# Designing a minibinder against Helicobacter pylori FtsK

The target is the FtsK domain of the DNA translocase FtsK from Helicobacter pylori.

Target sequence: GNPFITDLKKLPHLLIAGTTGSGKSVGVNAMILSLLYKNPPDQLKLVMIDPKMVEFSIYADIPHLLTPIITDPKKAIGALQSVAKEMERRYSLMSEYKVKTIDSYNEQAQSNGVEAFPYLIVVIDELADLMMTGGKEAEFPIARIAQMGRASGLHLIVATQRPSVDVVTGLIKTNLPSRVSFRVGTKIDSK

Starting binder sequence: DIEELKLEFINLLIKAAIKATKKNDKEALKLIENYFERAMKANSGEELRRIMKEFKEEYEKLIQ

Here is the predicted structure of the unmutated complex.
């Protein structure tokens, strides 16, 4: 597969698992870079969760950020819950205007006298930190966004160096079916 | 250790992209995209270092 994100409406929810820190970092940052050069900030907003502030700090000043980079796992869980509420708000508005996708909503936004929705992507540097702190409080909003968010333009990029079953649970795997592994010293393979 | 060198170049491209985004510099963003694609196809550290040097030279000319 192609690691470049060229079309936001085709963006899958991604689970990026790496057995090495360098492989994970290459994968995550490659995805973020491709989002940045393809999408102006009025079309794309990002929520970044980096508990250790070692991976995403370079992005602190980009205009795409909806909030400052989140390092506290409890605040990250609250942000995921807020994103799920935004998802519900978007679906309610889409229903009011009788459209089934964010793209259709945005096509009609000017004529309907409403503002277009930007795509909103939540990027999580290390899923393990959230799952170990929050358990089901972290798992359920992630799964709900993954299950229901795509049509409303809400997407997840979730990374981990710990792809064990206590971190990447059955519920997570079921709802994040697009998976990418990166390996040291080889080409990036996203098939 | 081509993976570490790729991460180094990706960080360089990200710094340029952040600057280009803040300035709404679409030409710089296109240059960054082109060099990112070349970097991802590179098979050796020597090839990647050459790509990195070319990017730095072209980017400096572009933002002058």
């Amino acid at each position: 597969g192609n690691p470049f994100i060229t079309d936001l409406k085709k963006l899958p929810h991604l689970l990026i698992a790496g057995t090495t820190g360098s492989g994970k970092s290459v994968g995550v940052n490659a995805m973020i870079l491709s989002l940045l050069y393809k999408n102006p900030p009025d079309q794309l907003k990002l929520v970044m969760i980096d508990p250790k502030m070692v991976e995403f700090s370079i992005y602190a000043d980009i205009p795409h950020l909806l909030t400052p980079i989140i390092t506290d796992p409890k605040k990250a869980i609250g942000a995921l819950q807020s994103v799920a509420k935004e998802m519900e708000r978007r679906y309610s508005l889409m229903s009011e205007y009788k459209v089934k996708t964010i793209d259709s909503y945005n096509e009609q936004a000017q004529s309907n006298g409403v503002e277009a929705f930007p795509y909103l992507i939540v990027v999580i540097d290390e899923l393990a930190d959230l799952m170990m702190t929050g358990g089901k409080e972290a798992e359920f909003p992630i799964a709900r966004i993954a299950q229901m968010g795509r049509a409303s333009g809400l997407h997840l990029i979730v990374a981990t160096q710990r792809p064990s079953v206590d971190v990447v649970t059955g519920l997570i795997k079921t709802n994040l079916p697009s998976r990418v592994s990166f390996r040291v010293g080889t080409k990036i393979d996203s098939k | 250790d081509i993976e570490e060198l790729k991460l180094e170049f990706i960080n360089l491209l990200i710094k340029a992209a952040i600057k280009a985004t803040k300035k709404n510099d679409k030409e710089a963003l296109k240059l960054i995209e082109n060099y990112f694609e070349r970097a991802m196809k590179a098979n050796s550290g020597e090839e990647l270092r050459r790509i990195m040097k070319e990017f730095k030279e072209e980017y400096e000319k572009l933002i002058q």

Every structure and outcome here comes from a computer prediction, with nothing measured in an assay.

1. We begin with I10->L in the binder's first helix, and predicted binding is stronger. Isoleucine touches only the target's N29, whereas leucine also reaches V26, A30 and L33. Branching farther from the backbone probably spreads the side chain along this target helix. This candidate becomes the incumbent, the design we build on.

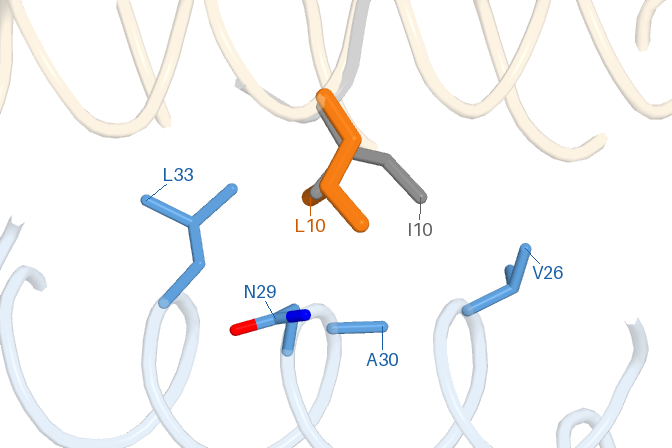
I10->L, with the old side chain gray, the new one orange, and target residues V26, N29, A30 and L33 blue. In every panel, a dashed line is a polar contact in that particular model; the text counts only contacts that most of the models share.

2. K22->H, farther along the first helix, leaves predicted binding about the same. A salt bridge to the target's D61 gives way to a hydrogen bond with its backbone and contact with P63, apparently an even trade. Lysine stays.

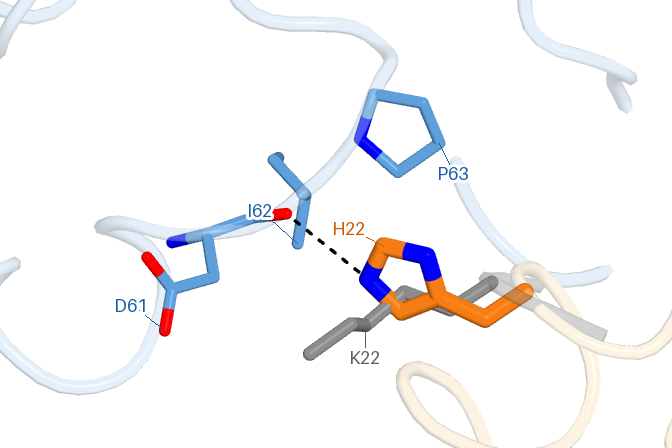
K22->H beside target residues D61, I62 and P63.

3. With L10->V, the modelled interface deteriorates sharply. Valine keeps the target's N29 but loses V26, A30 and L33, and the binder's K15 and I18 lose contacts too. Valine seems too short for this patch, so we keep leucine.

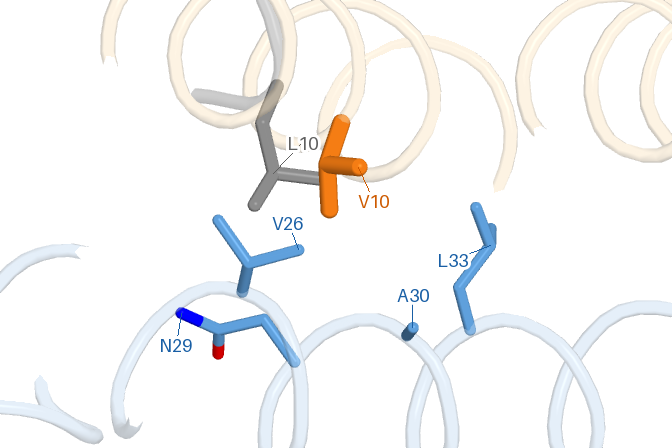
L10->V with target residues V26, N29, A30 and L33.

4. Next comes T21->I, late in the first helix, and the predicted effect is positive. Isoleucine retains the target's P63 and H64 and adds L36, plausibly because a larger, nonpolar side chain suits that leucine. The change carries forward.

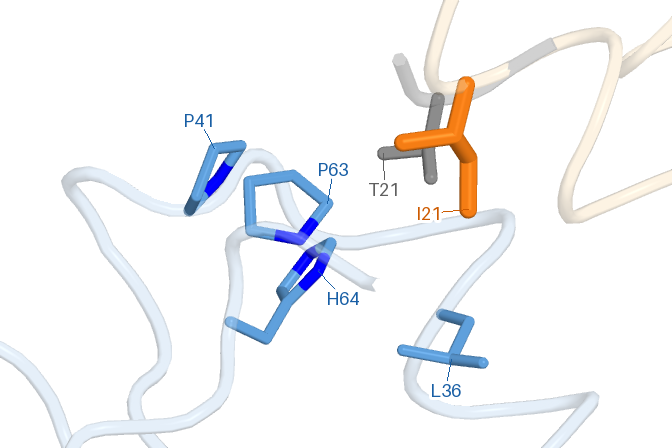
T21->I among target residues L36, P41, P63 and H64.

5. The candidate with I14->W, midway along the first helix, is predicted to bind far more weakly. Isoleucine nestles among the target's N29, L33, I58 and Y59. Tryptophan may be too bulky there, though the complex is too uncertain to show its contacts. The incumbent stands.

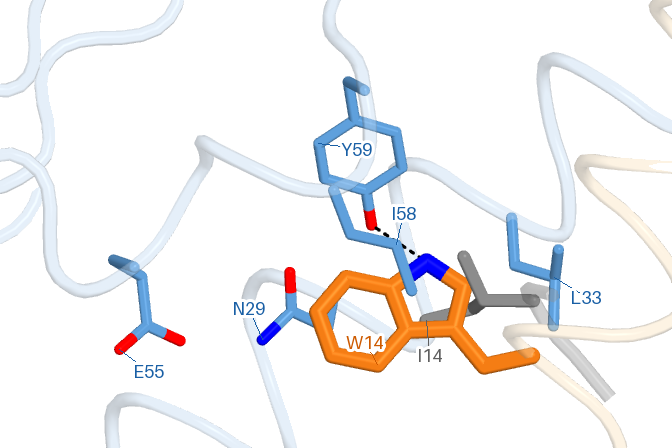
I14->W with target residues N29, L33, E55, I58 and Y59.

6. Next door, K15->Y has a strongly negative predicted effect. Lysine lies against the target's I58, presumably using its flexible carbon chain. With tyrosine the binder cannot be placed reliably, so the cause remains open, and we keep lysine.

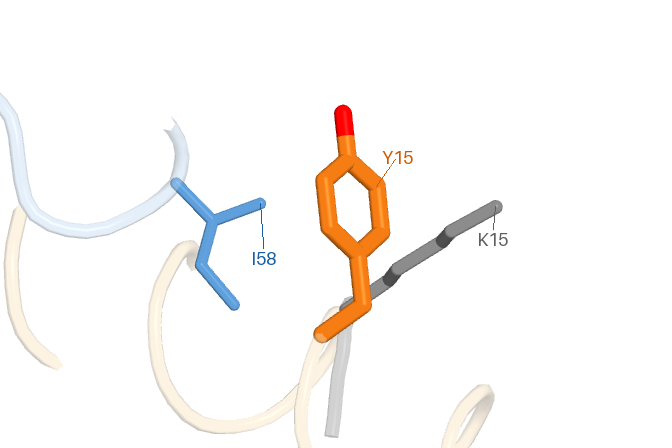
K15->Y near target residue I58, with the old binder laid onto the new pose.

7. Pairing I14->T with R38->K, in the second helix, gives a candidate far inferior by the score. Threonine keeps the target's L33, I58 and Y59 but loses N29, and the binder shifts. Neither side chain at position 38 makes lasting contact. A polar group in a greasy site is the natural suspect, but this pair cannot assign blame. Both changes are dropped.

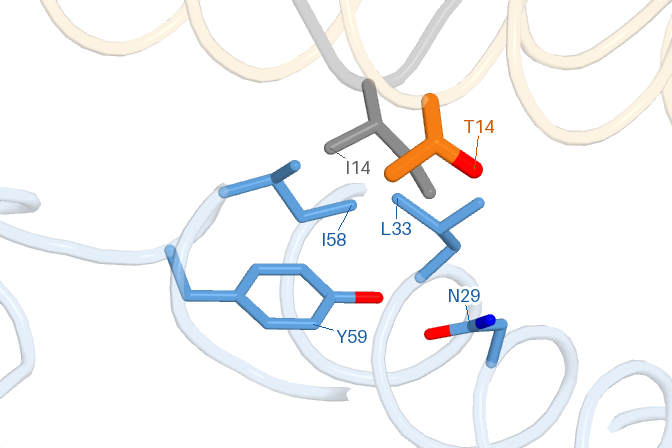
I14->T amid target residues N29, L33, I58 and Y59.

8. After M40->V in the second helix, predicted binding is much weaker. Both side chains touch the target's F4, so the contacts explain little, although the binder's F36 loses the target's S34. Valine's shorter reach and lower helix propensity may matter. Methionine remains.

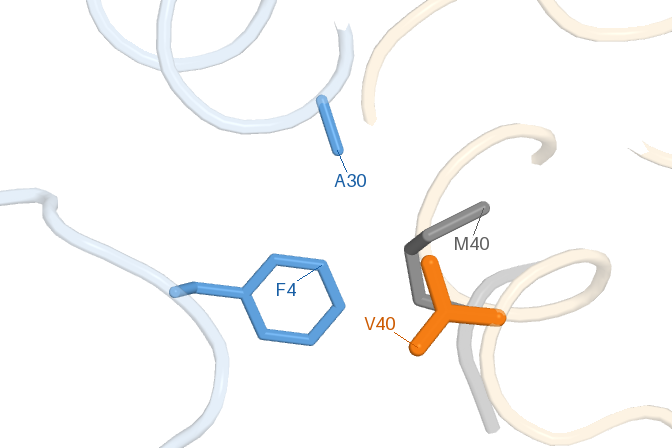
M40->V beside target residues F4 and A30.

9. The modelled interface deteriorates with I21->S. Of the target's L36, P63 and H64, serine holds only P63. It is probably too small and polar to span them, and the incumbent keeps isoleucine.

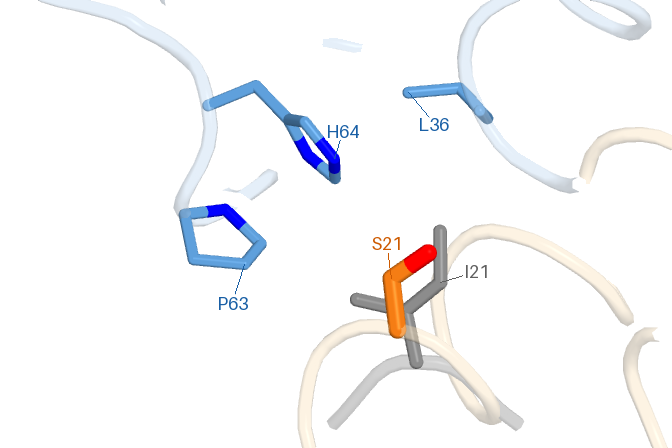
I21->S with target residues L36, P63 and H64.

10. Now I14->T comes with F36->H in the second helix, and the predicted effect is roughly neutral. Threonine loses the target's N29 and L33. Histidine preserves phenylalanine's contacts with the target's F4, A30, L33, S34 and Y37, adding a hydrogen bond to Y37. That might offset a cost at position 14, but neither change is tested alone. Neither is kept.

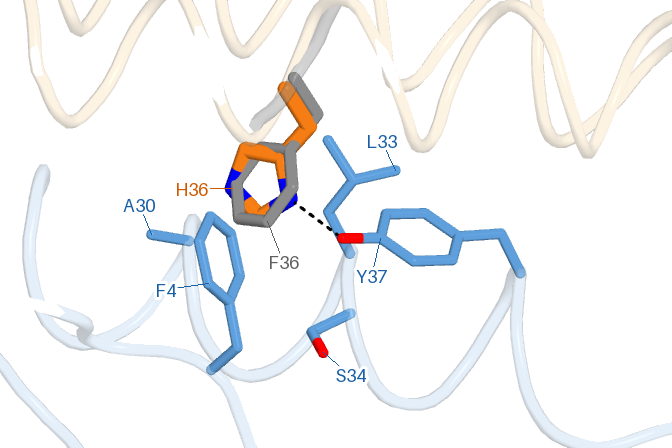
F36->H among target residues F4, A30, L33, S34 and Y37.

11. With A17->V in the first helix, the binder is predicted to bind slightly more tightly. Alanine only grazes the target's L33, while valine rests against L33, L36 and Y37, likely filling spare hydrophobic space. This is our new incumbent.

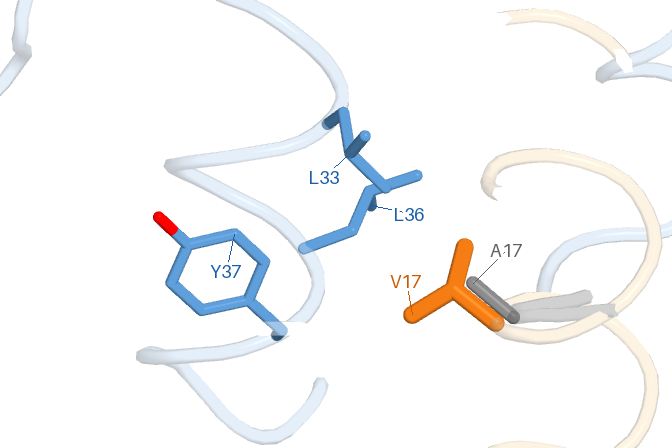
A17->V facing target residues L33, L36 and Y37.

12. For M40->L, the predicted effect is negative. Methionine reaches the target's F4, but leucine finds no consistent partner, and the binder's F36 again loses the target's S34. Taken with valine, this suggests that methionine's length and flexibility matter beyond hydrophobicity. We retain it.

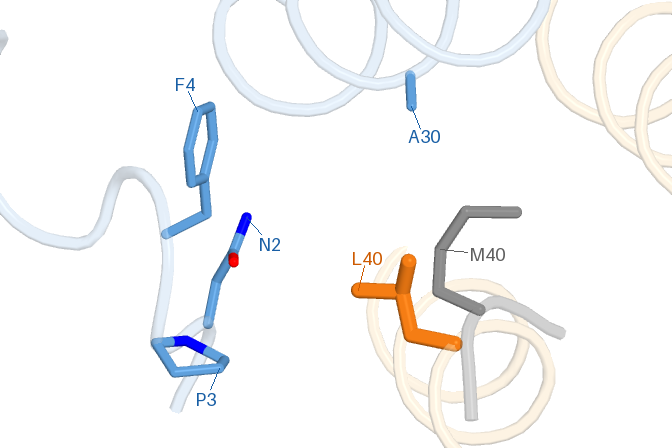
M40->L with target residues N2, P3, F4 and A30.

13. We combine E3->L in the first helix with L29->F in the second, and the modelled interface improves slightly. Position 3 trades hydrogen bonds to the target's T20 and G23 backbone for nonpolar contact with V184. Position 29 still meets the target's Y37, now with an aromatic ring. Either could supply the gain, and both carry forward.

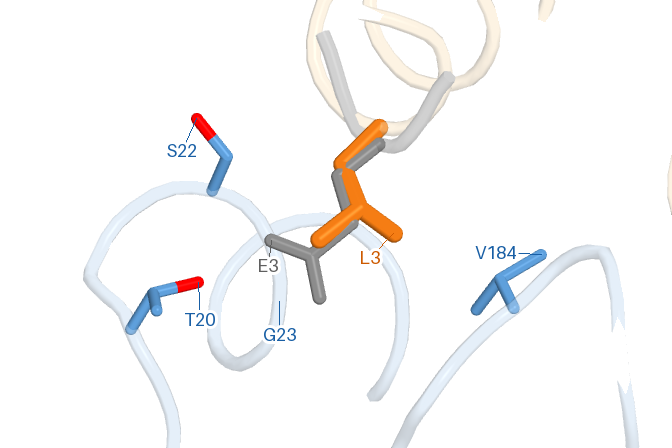
E3->L near target residues T20, S22, G23 and V184.

14. K41->S, in the second helix, is about level with the incumbent by the score. Neither lysine nor serine engages the target steadily, which probably explains the indifference. The change is set aside.

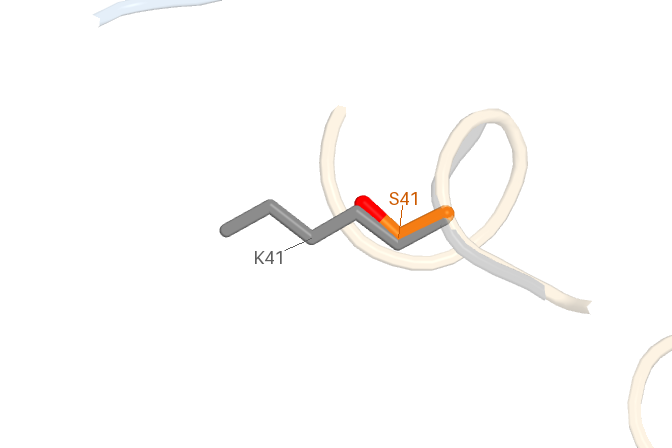
K41->S, with no target residue close enough to draw.

15. Together, I2->F and L5->I near the start of the first helix leave predicted binding essentially unchanged. These positions lack persistent target contacts before and after, so their shapes seem to matter little. The incumbent holds.

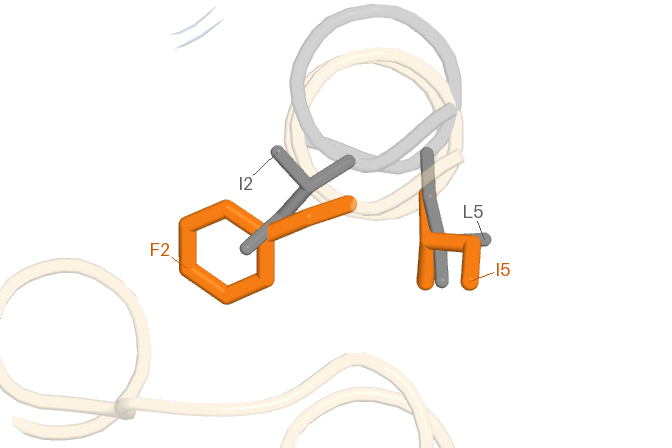
I2->F and L5->I, with no target residue near enough to show.

16. The candidate carrying F29->Q and I32->V, both in the second helix, is predicted to bind more weakly. Phenylalanine leans on the target's Y37, which glutamine merely brushes. Position 32 only skims the target's L33 and Y37 either way. Lost ring packing is a plausible cause, though it is not isolated, and we keep neither change.

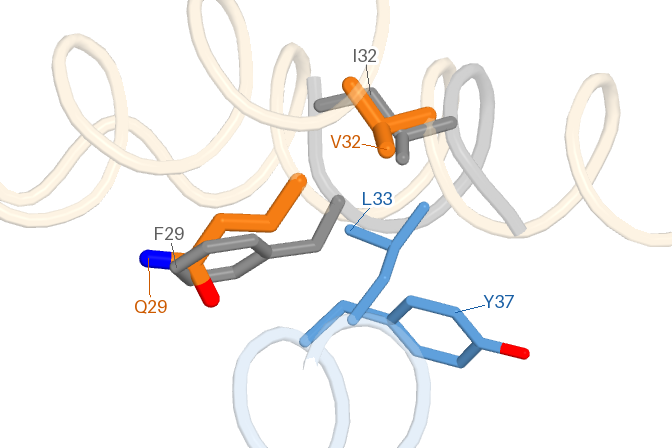
F29->Q and I32->V beside target residues L33 and Y37.

17. I21->T restores the starting residue, and predicted binding is weaker. Threonine keeps the target's P63 and H64 but exchanges L36 for P41. As with serine, losing L36 accompanies a poorer result, suggesting that this hydrophobic contact matters. Isoleucine stays.

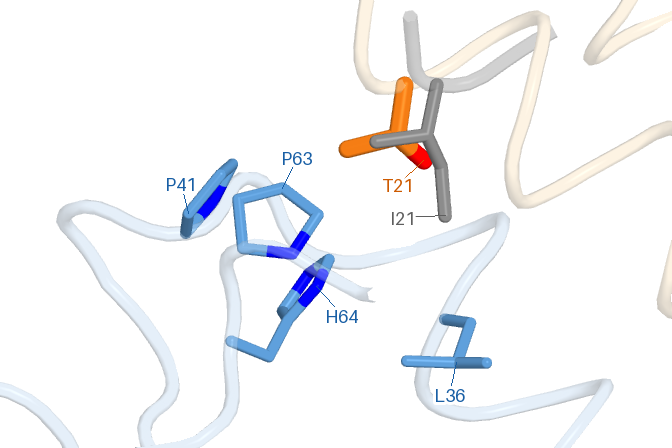
I21->T among target residues L36, P41, P63 and H64.

18. F29->R is inferior by the score. Arginine hydrogen-bonds to the backbone of the target's Y37 in place of phenylalanine's packing, while the binder's V17 and I21 both lose the target's L36. The polar bond apparently cannot repay those losses, so phenylalanine remains.

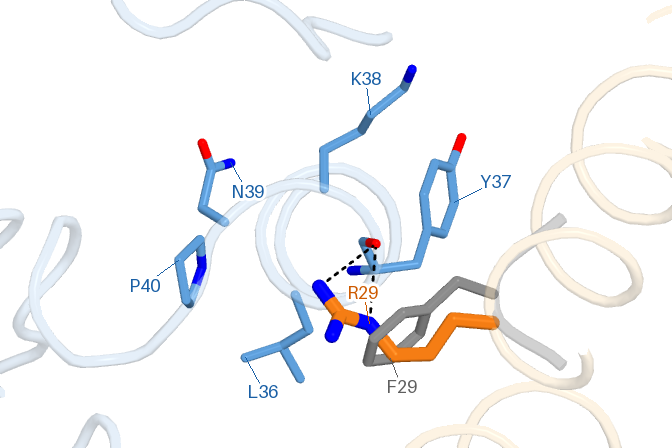
F29->R with target residues L36, Y37, K38, N39 and P40.

The best design in this ranked series is candidate 13, carrying E3->L, I10->L, A17->V, T21->I and L29->F. Its predicted binding is far stronger than the starting design's, and its interface is modelled with confidence.

Final binder sequence: DILELKLEFLNLLIKAVIKAIKKNDKEAFKLIENYFERAMKANSGEELRRIMKEFKEEYEKLIQ

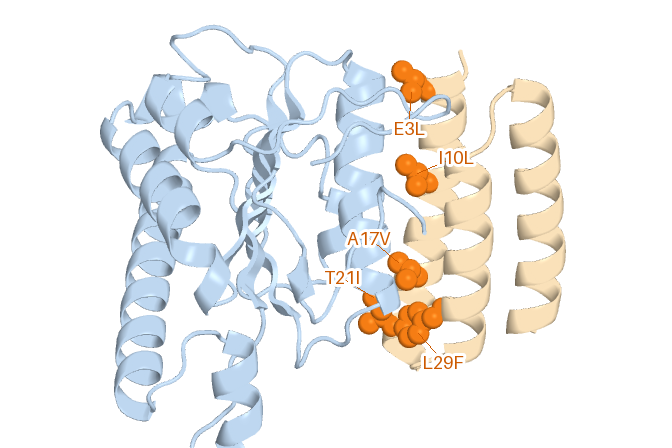
The whole final complex, with the target pale blue, the binder pale orange, and side chains that differ from the start as orange spheres.

So what does this target want? The predictions favor a closely fitted hydrophobic stripe along the binder's first helix. That means leucine at 10 against the target's V26 and A30, isoleucine at 14 among L33, I58 and Y59, and isoleucine at 21 spanning L36, P63 and H64. Valine at 17 adds a little. The binder's L7, L13 and I18 complete the stripe, though they are never varied.

On the second helix, the predictions favor a nonpolar side chain at 29 against the target's Y37, and methionine at 40, even though its contact with the target's F4 does not persist in the final model. A ring at binder position 36 covers a broad patch that includes the target's F4, L33 and Y37.

They disfavor valine at binder position 10, tryptophan at 14, tyrosine in place of lysine at 15, small polar residues at 21, arginine at 29, and valine or leucine at 40. Threonine at 14 and glutamine at 29 are suspect, but appear only in paired changes. Hydrophobicity alone is not enough in these models, where each side chain also needs the reach and shape to fit its patch.